User: The target is a bacterial 3'-5' exoribonuclease Rv2179c-like domain-containing protein: MKNQIKIVLDTEFTSLTQDAQLLSLALVAETGEKFYAEFNDYNPNSINKWVQENVIEHFEMNDVKGCVRVEDNTIKYKTDKERIVFYLTKWLQQFDEIQMWADVPHYDWVLFCELFGGSMNMPSNVHYMCLDLATLLLANGIDYRIERISLLDENEIPENYNAHNALSDAELTLVLLKKYSHDTKTT

The starting design is a 68-residue minibinder: RRRSRGREKTRSERKLEDALIFLIIEAQKLRRRVSENTPPDDEEAQEILEALDEAMRQLREALRELQS

Backbone model:
Amino acid sequence: MKNQIKIVLDTEFTSLTQDAQLLSLALVAETGEKFYAEFNDYNPNSINKWVQENVIEHFEMNDVKGCVRVEDNTIKYKTDKERIVFYLTKWLQQFDEIQMWADVPHYDWVLFCELFGGSMNMPSNVHYMCLDLATLLLANGIDYRIERISLLDENEIPENYNAHNALSDAELTLVLLKKYSHDTKTT
Amino acid sequence: RRRSRGREKTRSERKLEDALIFLIIEAQKLRRRVSENTPPDDEEAQEILEALDEAMRQLREALRELQS
């Protein structure tokens, strides 16, 4: 049996509509590798005041002179879509088989797949189905609408957690995924 | 004046970034194998060594171009 690696996806995007634009992207592998990107080539006319103030102004790389930063096991980018997809593709190839997860991935997953030209063009080690944390919570007898951070004790919350950031949210989702993935908690 | 535009990278800067990123990705792969105690077989080990050698060659080339 091939070893599957669980990877959590999270994004920030402009709207909950089919014309949404991806603004940032994070992938957090259960083994600790992390990818983070902020796109610099979105259409600025599609950015309303709320998105500007609550998403764009809280980006990590607004003052960064370079377009790449490496922090611990995280590779961070601020560049155009073509460059992000180039590095994202290389980053994904380091894993044998990927089991992708997200918290309510309906927009996240579609936007992610569109980076590659659609779900049938995904890298061969990434299945076209993304698994949903919300469904896992429901299967554990938890109200799938619950505020996620309320499920964690203070010592389980990642350091410097920031709900305005896709990387931070992906890290929180991974903690929850590990907590609820099976019938008995051995971790 | 070109306000709010980000600076464009030179070809040499882009080459250096690519080489560093590829090296980091290979290092992440090796680090994971060590932490999981799952050593590569002979074929995988050869593939990793070849990838590291190529990344180091690209890095040295990019560094020379930036220093000239």
């Amino acid at each position: 049996m091939k070893n599957q690696i669980k990877i959590v996806l999270d994004t920030e995007f402009t709207s909950l509509t089919q014309d949404a634009q991806l603004l940032s992207l994070a992938l957090v592998a259960e083994t600790g590798e992390k990818f983070y990107a902020e796109f610099n080539d979105y259409n600025p006319n599609s950015i309303n005041k709320w998105v500007q103030e609550n998403v764009i102004e809280h980006f990590e790389m607004n003052d960064v002179k370079g377009c790449v930063r490496v922090e611990d096991n995280t590779i961070k980018y601020k560049t155009d879509k073509e460059r992000i997809v180039f590095y994202l593709t290389k980053w994904l190839q380091q894993f044998d088989e990927i089991q992708m997860w997200a918290d309510v991935p309906h927009y996240d997953w579609v936007l992610f797949c569109e980076l590659f030209g659609g779900s049938m063009n995904m890298p061969s080690n990434v299945h076209y189905m993304c698994l949903d944390l919300a469904t896992l919570l429901l299967a554990n007898g938890i109200d799938y609408r619950i505020e996620r951070i309320s499920l964690l004790d203070e010592n389980e919350i990642p350091e410097n957690y920031n709900a305005h950031n896709a990387l931070s949210d992906a890290e929180l989702t991974l903690v929850l995924l590990k907590k609820y993935s099976h019938d008995t908690k051995t971790t | 004046r070109r306000r709010s535009r980000g600076r464009e990278k030179t070809r040499s800067e882009r080459k250096l970034e690519d080489a560093l990123i590829f090296l980091i990705i290979e290092a992440q792969k090796l680090r994971r194998r060590v932490s999981e105690n799952t050593p590569p077989d002979d074929e995988e080990a050869q593939e990793i060594l070849e990838a590291l050698d190529e990344a180091m060659r690209q890095l040295r080339e990019a560094l020379r171009e930036l220093q000239s």

Where do they meet?

Expert: The binder's first helix lies against target strands carrying V68, V70 and I75 and a target helix running past F86, Y87, W91 and Q94. Binder I21, F22, I24 and I25 form a hydrophobic middle, flanked by polar contacts from D18, Q28 and R32. All structures here are computed, and every effect on binding comes from an interface score rather than an experiment.

User: What do I25L and Q28L do to the binder?

Expert: I25 rests against target K90, W91 and Q94, while Q28 touches E33 and hydrogen-bonds to Q94 and the N73 backbone. The mutant is predicted to bind worse than the parent, meaning the best design so far. It has no reliable pose. Leucine cannot make glutamine's side-chain hydrogen bonds, which may contribute.

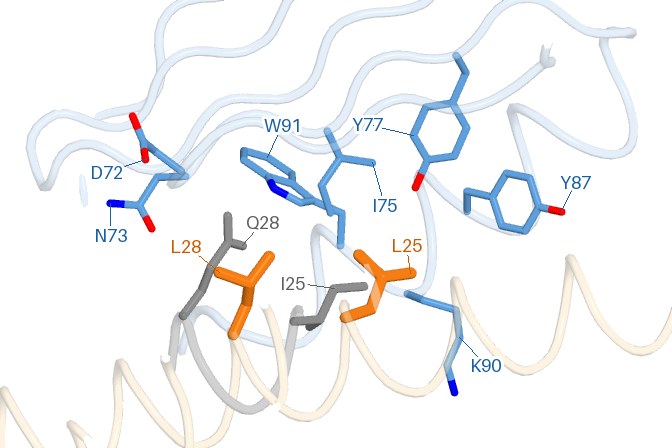
I25L and Q28L near target N73, I75 and W91, with old side chains gray, new ones orange and target residues blue. In every panel, a dashed line is a polar contact in that particular model; only those that persist from model to model count as bonds in the text.

User: What about E17I, I25V and R32Q?

Expert: E17 touches target V68, and I25 meets W91. R32 lies against target T31 and F95, forms a salt bridge with E33 and hydrogen-bonds to Q94. Predicted binding is weaker, and the placement is uncertain. Losing arginine's charge and reach is one plausible cause.

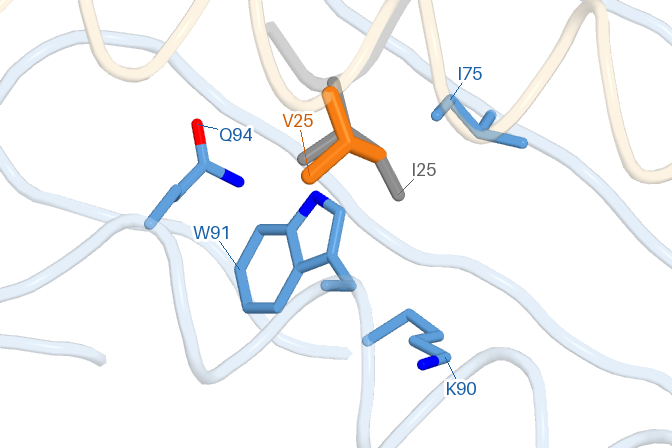
I25V beside target I75, K90, W91 and Q94.

User: And R7K, I24N and K29Y?

Expert: R7 and K29 only graze target K65 and Q94, respectively, whereas I24 sits against V70 and I75. This mutant is inferior by the score and lacks a dependable pose. Polar asparagine probably suits that hydrophobic patch poorly.

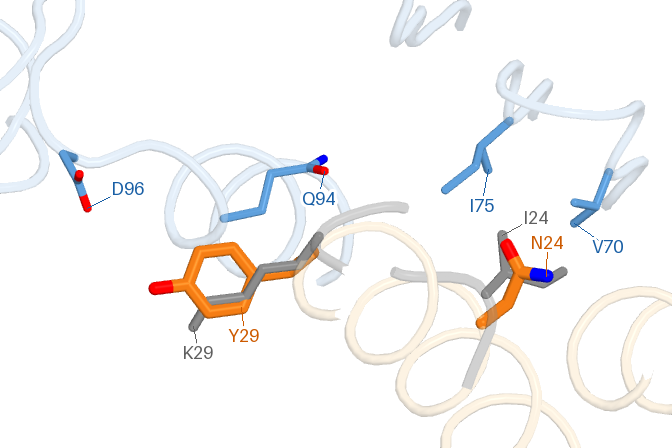
I24N and K29Y with target V70, I75, Q94 and D96.

User: How do E17Q and L63I fare?

Expert: E17 contacts target V68, while L63, on the second helix, has no steady target partner. Predicted binding is stronger, so this becomes the parent. Q17 keeps the V68 contact and adds a hydrogen bond to target Y87. That bond may explain the gain, though I63, still off the interface, could act indirectly.

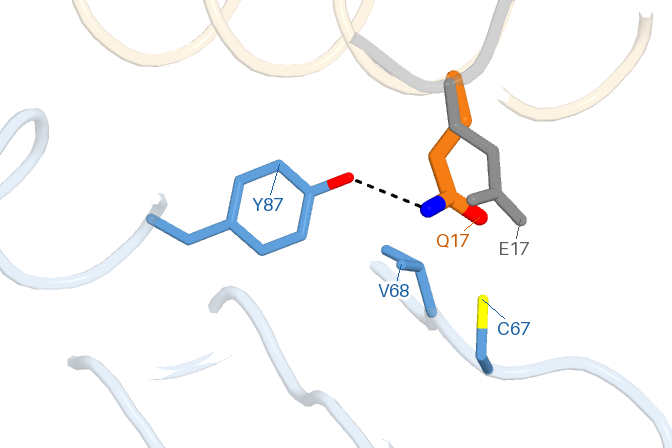
E17Q beside target C67, V68 and Y87.

User: What happens with I25M, R31D and E36S?

Expert: I25 lies against the target helix, while R31 and E36 brush target N73 and T31. The mutant is predicted to bind far worse, with no trustworthy contacts to inspect. Flexible methionine may fit less snugly than isoleucine, but the other mutations could also matter.

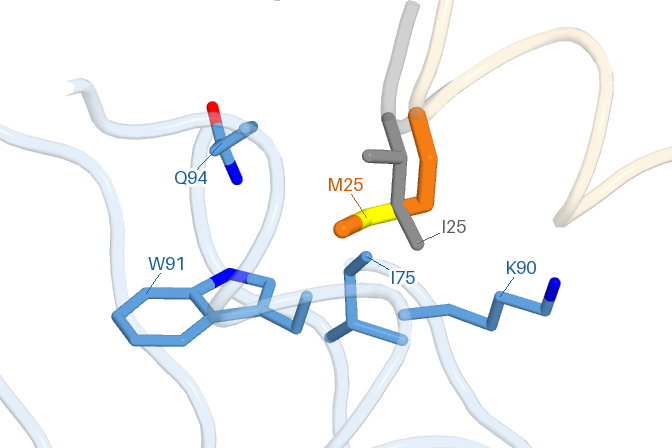
I25M overlaid on the parent's pose, near target K90, W91 and Q94.

User: And Q17K, I21V and R32Q?

Expert: Q17 bonds to target Y87, I21 touches V68, Y77 and Y87, and R32 pairs with E33. Predicted binding is much weaker, and no clear pose emerges. R32Q again comes with a loss, suggesting that the salt bridge matters without isolating it.

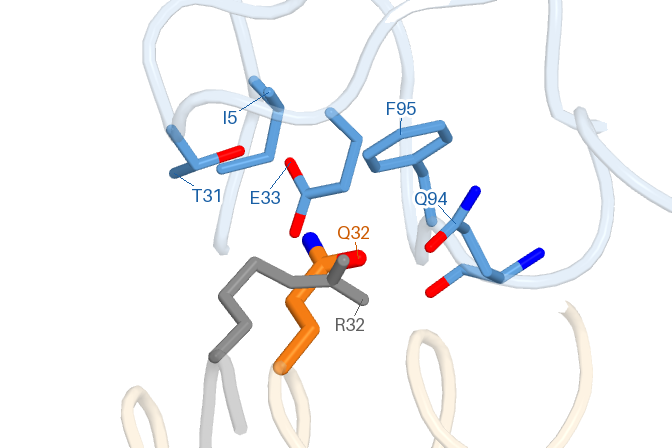
R32Q among target T31, E33, Q94 and F95.

User: What comes of Q17E, R31Y and I63L?

Expert: Q17 contacts target V68 and Y87, R31 skims N73, and I63 has no lasting contact. The mutant is far inferior by the score and cannot be placed reliably. It amounts to the starting design plus R31Y, so undoing the earlier gain probably contributes, perhaps along with the bulky tyrosine.

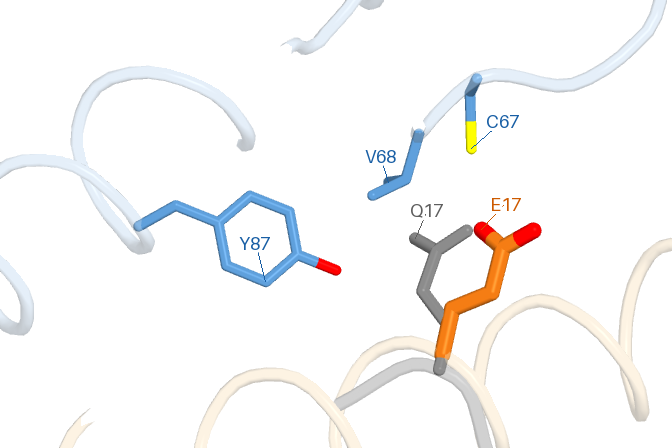
Q17E overlaid on the parent's pose, beside target C67, V68 and Y87.

User: How about I21P, I24L and Q28K?

Expert: The two isoleucines cover target strand residues including V68, V70 and I75, and Q28 hydrogen-bonds to target N73 and Q94. This combination is predicted to bind much worse, leaving the pose unresolved. Proline is a likely culprit because it interrupts a helix's backbone hydrogen bonding.

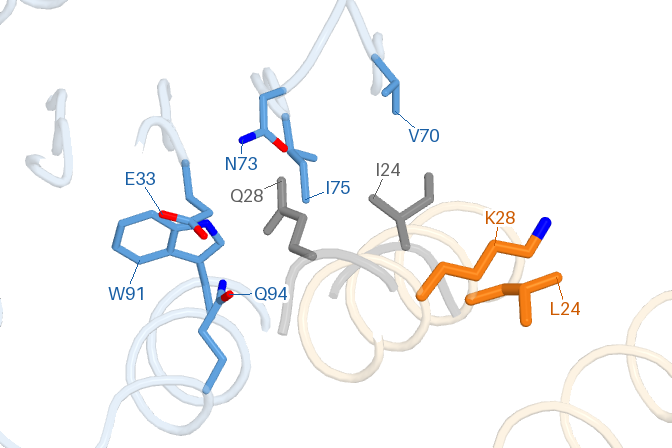
Q28K and I24L overlaid on the parent's pose, near target E33, V70, N73 and Q94.

User: What do I25K, K29R and R32M give?

Expert: I25 meets target W91, K29 leans on Q94, and R32 bonds to E33 and Q94. Predicted binding is far weaker, with no convincing arrangement of the chains. The likely costs are a charge in the hydrophobic middle and the loss of arginine's polar bonds.

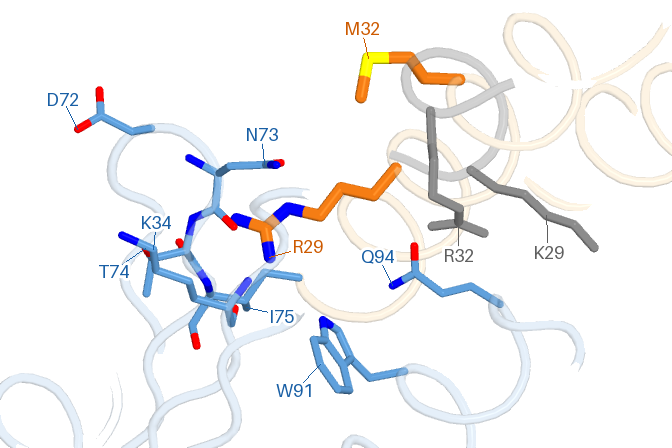
R32M and K29R overlaid on the parent's pose, with target N73, W91 and Q94.

User: And R5P, I21V and E36Q?

Expert: R5 is a loop residue without a steady target contact, I21 touches target V68, Y77 and Y87, and E36 grazes T31. The mutant is superior by the score and becomes the parent. V21 retains only Y87, P5 stays free, and Q36 still grazes T31. Binder R31 gains a hydrogen bond to target N73, which may help, but the mutated residues' own contacts do not explain the gain.

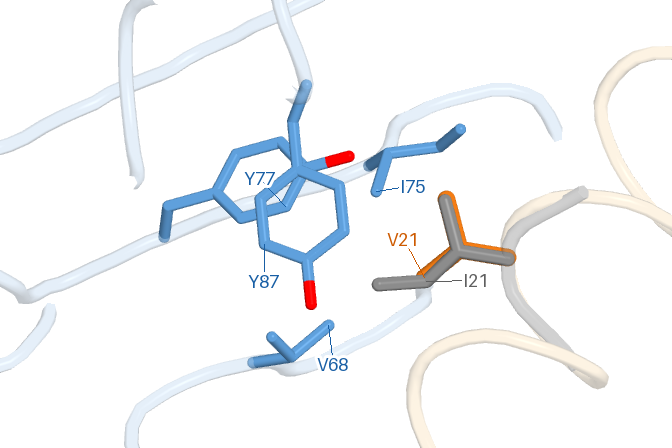
I21V among target V68, I75, Y77 and Y87.

User: What about I25F and R32P?

Expert: I25 nestles against target K90, W91 and Q94, and R32 engages T31, E33, Q94 and F95. The pair is predicted to bind far worse, without a credible pose. Phenylalanine may be too large here, while proline removes the salt bridge and probably distorts the helix.

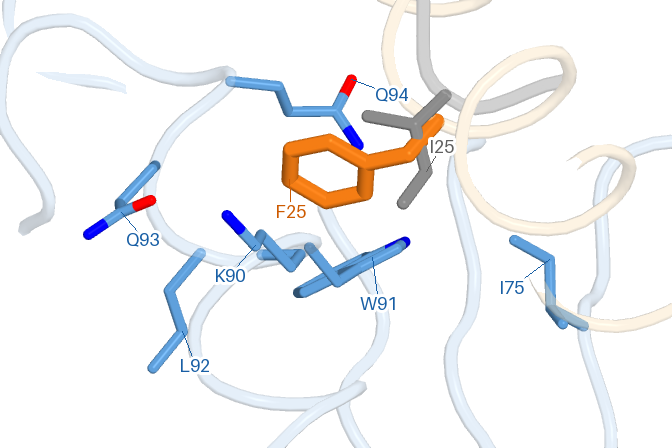
I25F overlaid on the parent's pose, near target I75, K90, W91 and Q94.

User: How do V21I and R33D turn out?

Expert: V21 touches target Y87, and binder R33 forms a salt bridge with target D96. Predicted binding is much stronger, and both mutations carry forward. I21 now meets target V68 and I75, while D33 has no steady partner. Binder I25 reaches target I75, and R60 on the second helix touches V70 and bonds to the D72 backbone. Meanwhile, binder Q17 and R31 lose their bonds to target Y87 and N73, and I24 leaves I75. The binder may be settling differently, bringing its second helix into play.

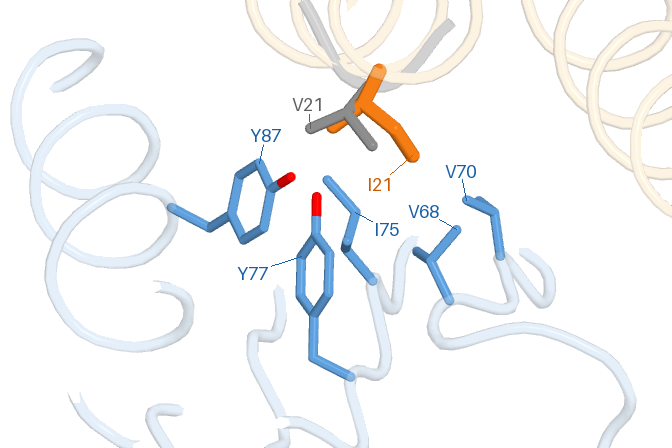
V21I with target V68, V70, I75 and Y87.

User: And I21S, F22M and R32H?

Expert: I21 covers target V68 and I75, F22 lies against F86, Y87 and K90, and R32 bonds to E33 and Q94. By the score, this mutant is far inferior, and its position is unclear. It plausibly gives up hydrophobic bulk, aromatic packing and a salt bridge at once.

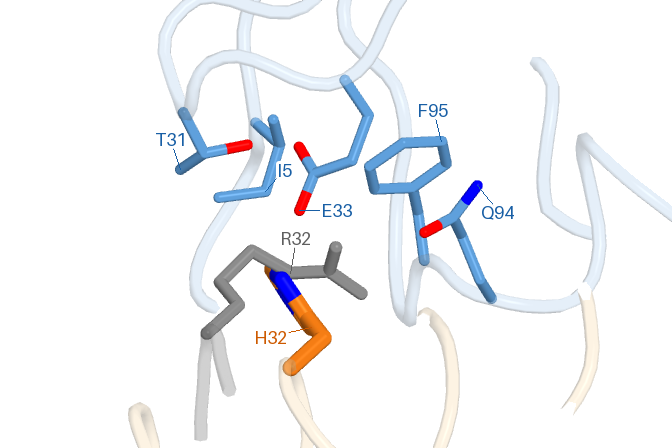
R32H among target T31, E33, Q94 and F95.

User: What happens with P5K and I21V?

Expert: P5 has no regular target contact, and I21 touches target V68 and I75. Predicted binding is essentially unchanged, so the parent stays. K5 finds no partner, and V21 keeps only I75. Valine seems about as suitable as isoleucine, hinting that the previous gain owes more to R33D than to V21I.

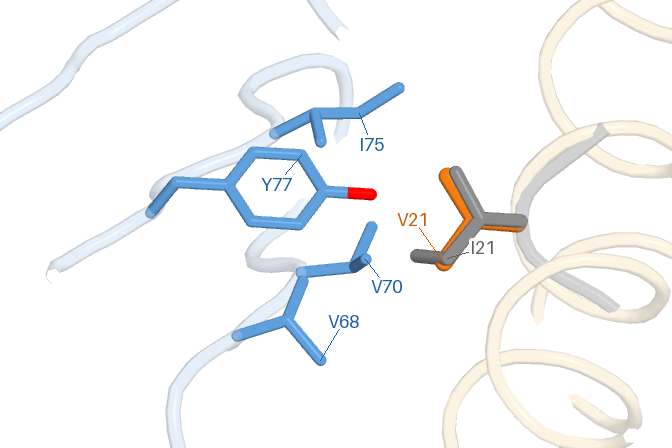
I21V beside target V68, V70, I75 and Y77.

User: How about R7G, K9L and S68A?

Expert: All three sit in binder loops without steady target contacts. The mutant is predicted to bind better and becomes the parent. G7 brushes target K65, L9 rests on G66, and binder A68 stays free. Binder Q17 now touches target G66 and bonds to its backbone, while Q67 bonds to the K65 backbone. Wider coverage of this target loop probably helps, though no single mutation can take the credit.

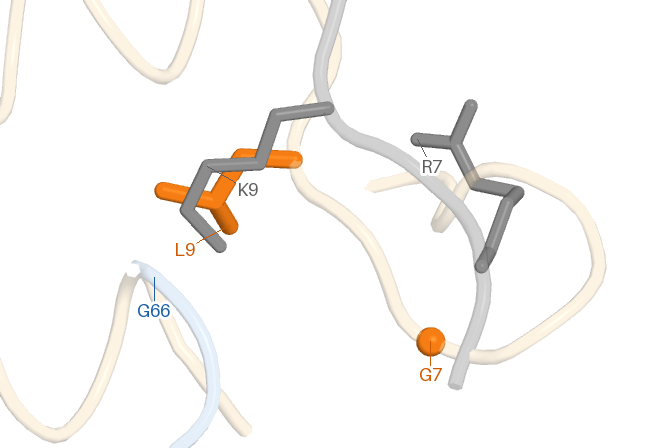
K9L and R7G near target G66.

User: Which design is best overall?

Expert: That last mutant, which is far superior to the start by the score and has a confidently modelled interface. It carries R5P, R7G, K9L, E17Q, R33D, E36Q, L63I and S68A: RRRSPGGELTRSERKLQDALIFLIIEAQKLRRDVSQNTPPDDEEAQEILEALDEAMRQLREAIRELQA

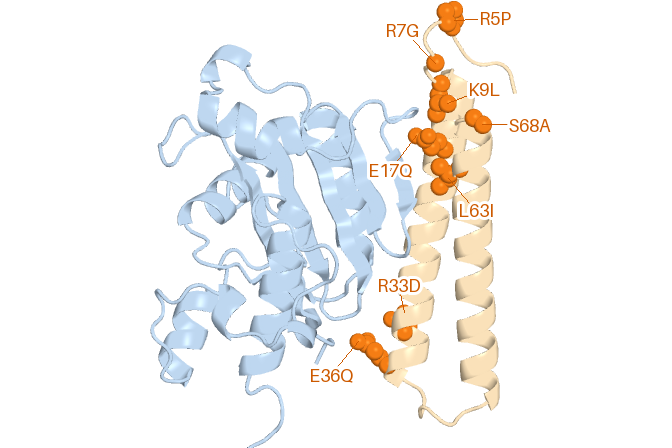
The final complex, with the target pale blue, the binder pale orange and side chains that differ from the start as orange spheres.

User: What does this target want from a binder?

Expert: The predictions favor a helix with a hydrophobic middle: isoleucine or valine at 21 against target I75, aromatic F22 against F86 and Y87, I24 on V70, and I25 between I75 and W91. They favor polar side chains on either side, with binder Q17 bonding to the target G66 backbone, D18 to Y87, Q28 to N73 and Q94, and a long, positive R32 pairing with E33. Added contacts to target loops from binder L9, R60 and Q67 accompany stronger predicted binding.

They disfavor proline within the contact helix, polar or charged residues in its hydrophobic middle, and replacing I25, Q28 or R32. Each of those warnings is inferred from mutants with several mutations, so the cost of any one is uncertain.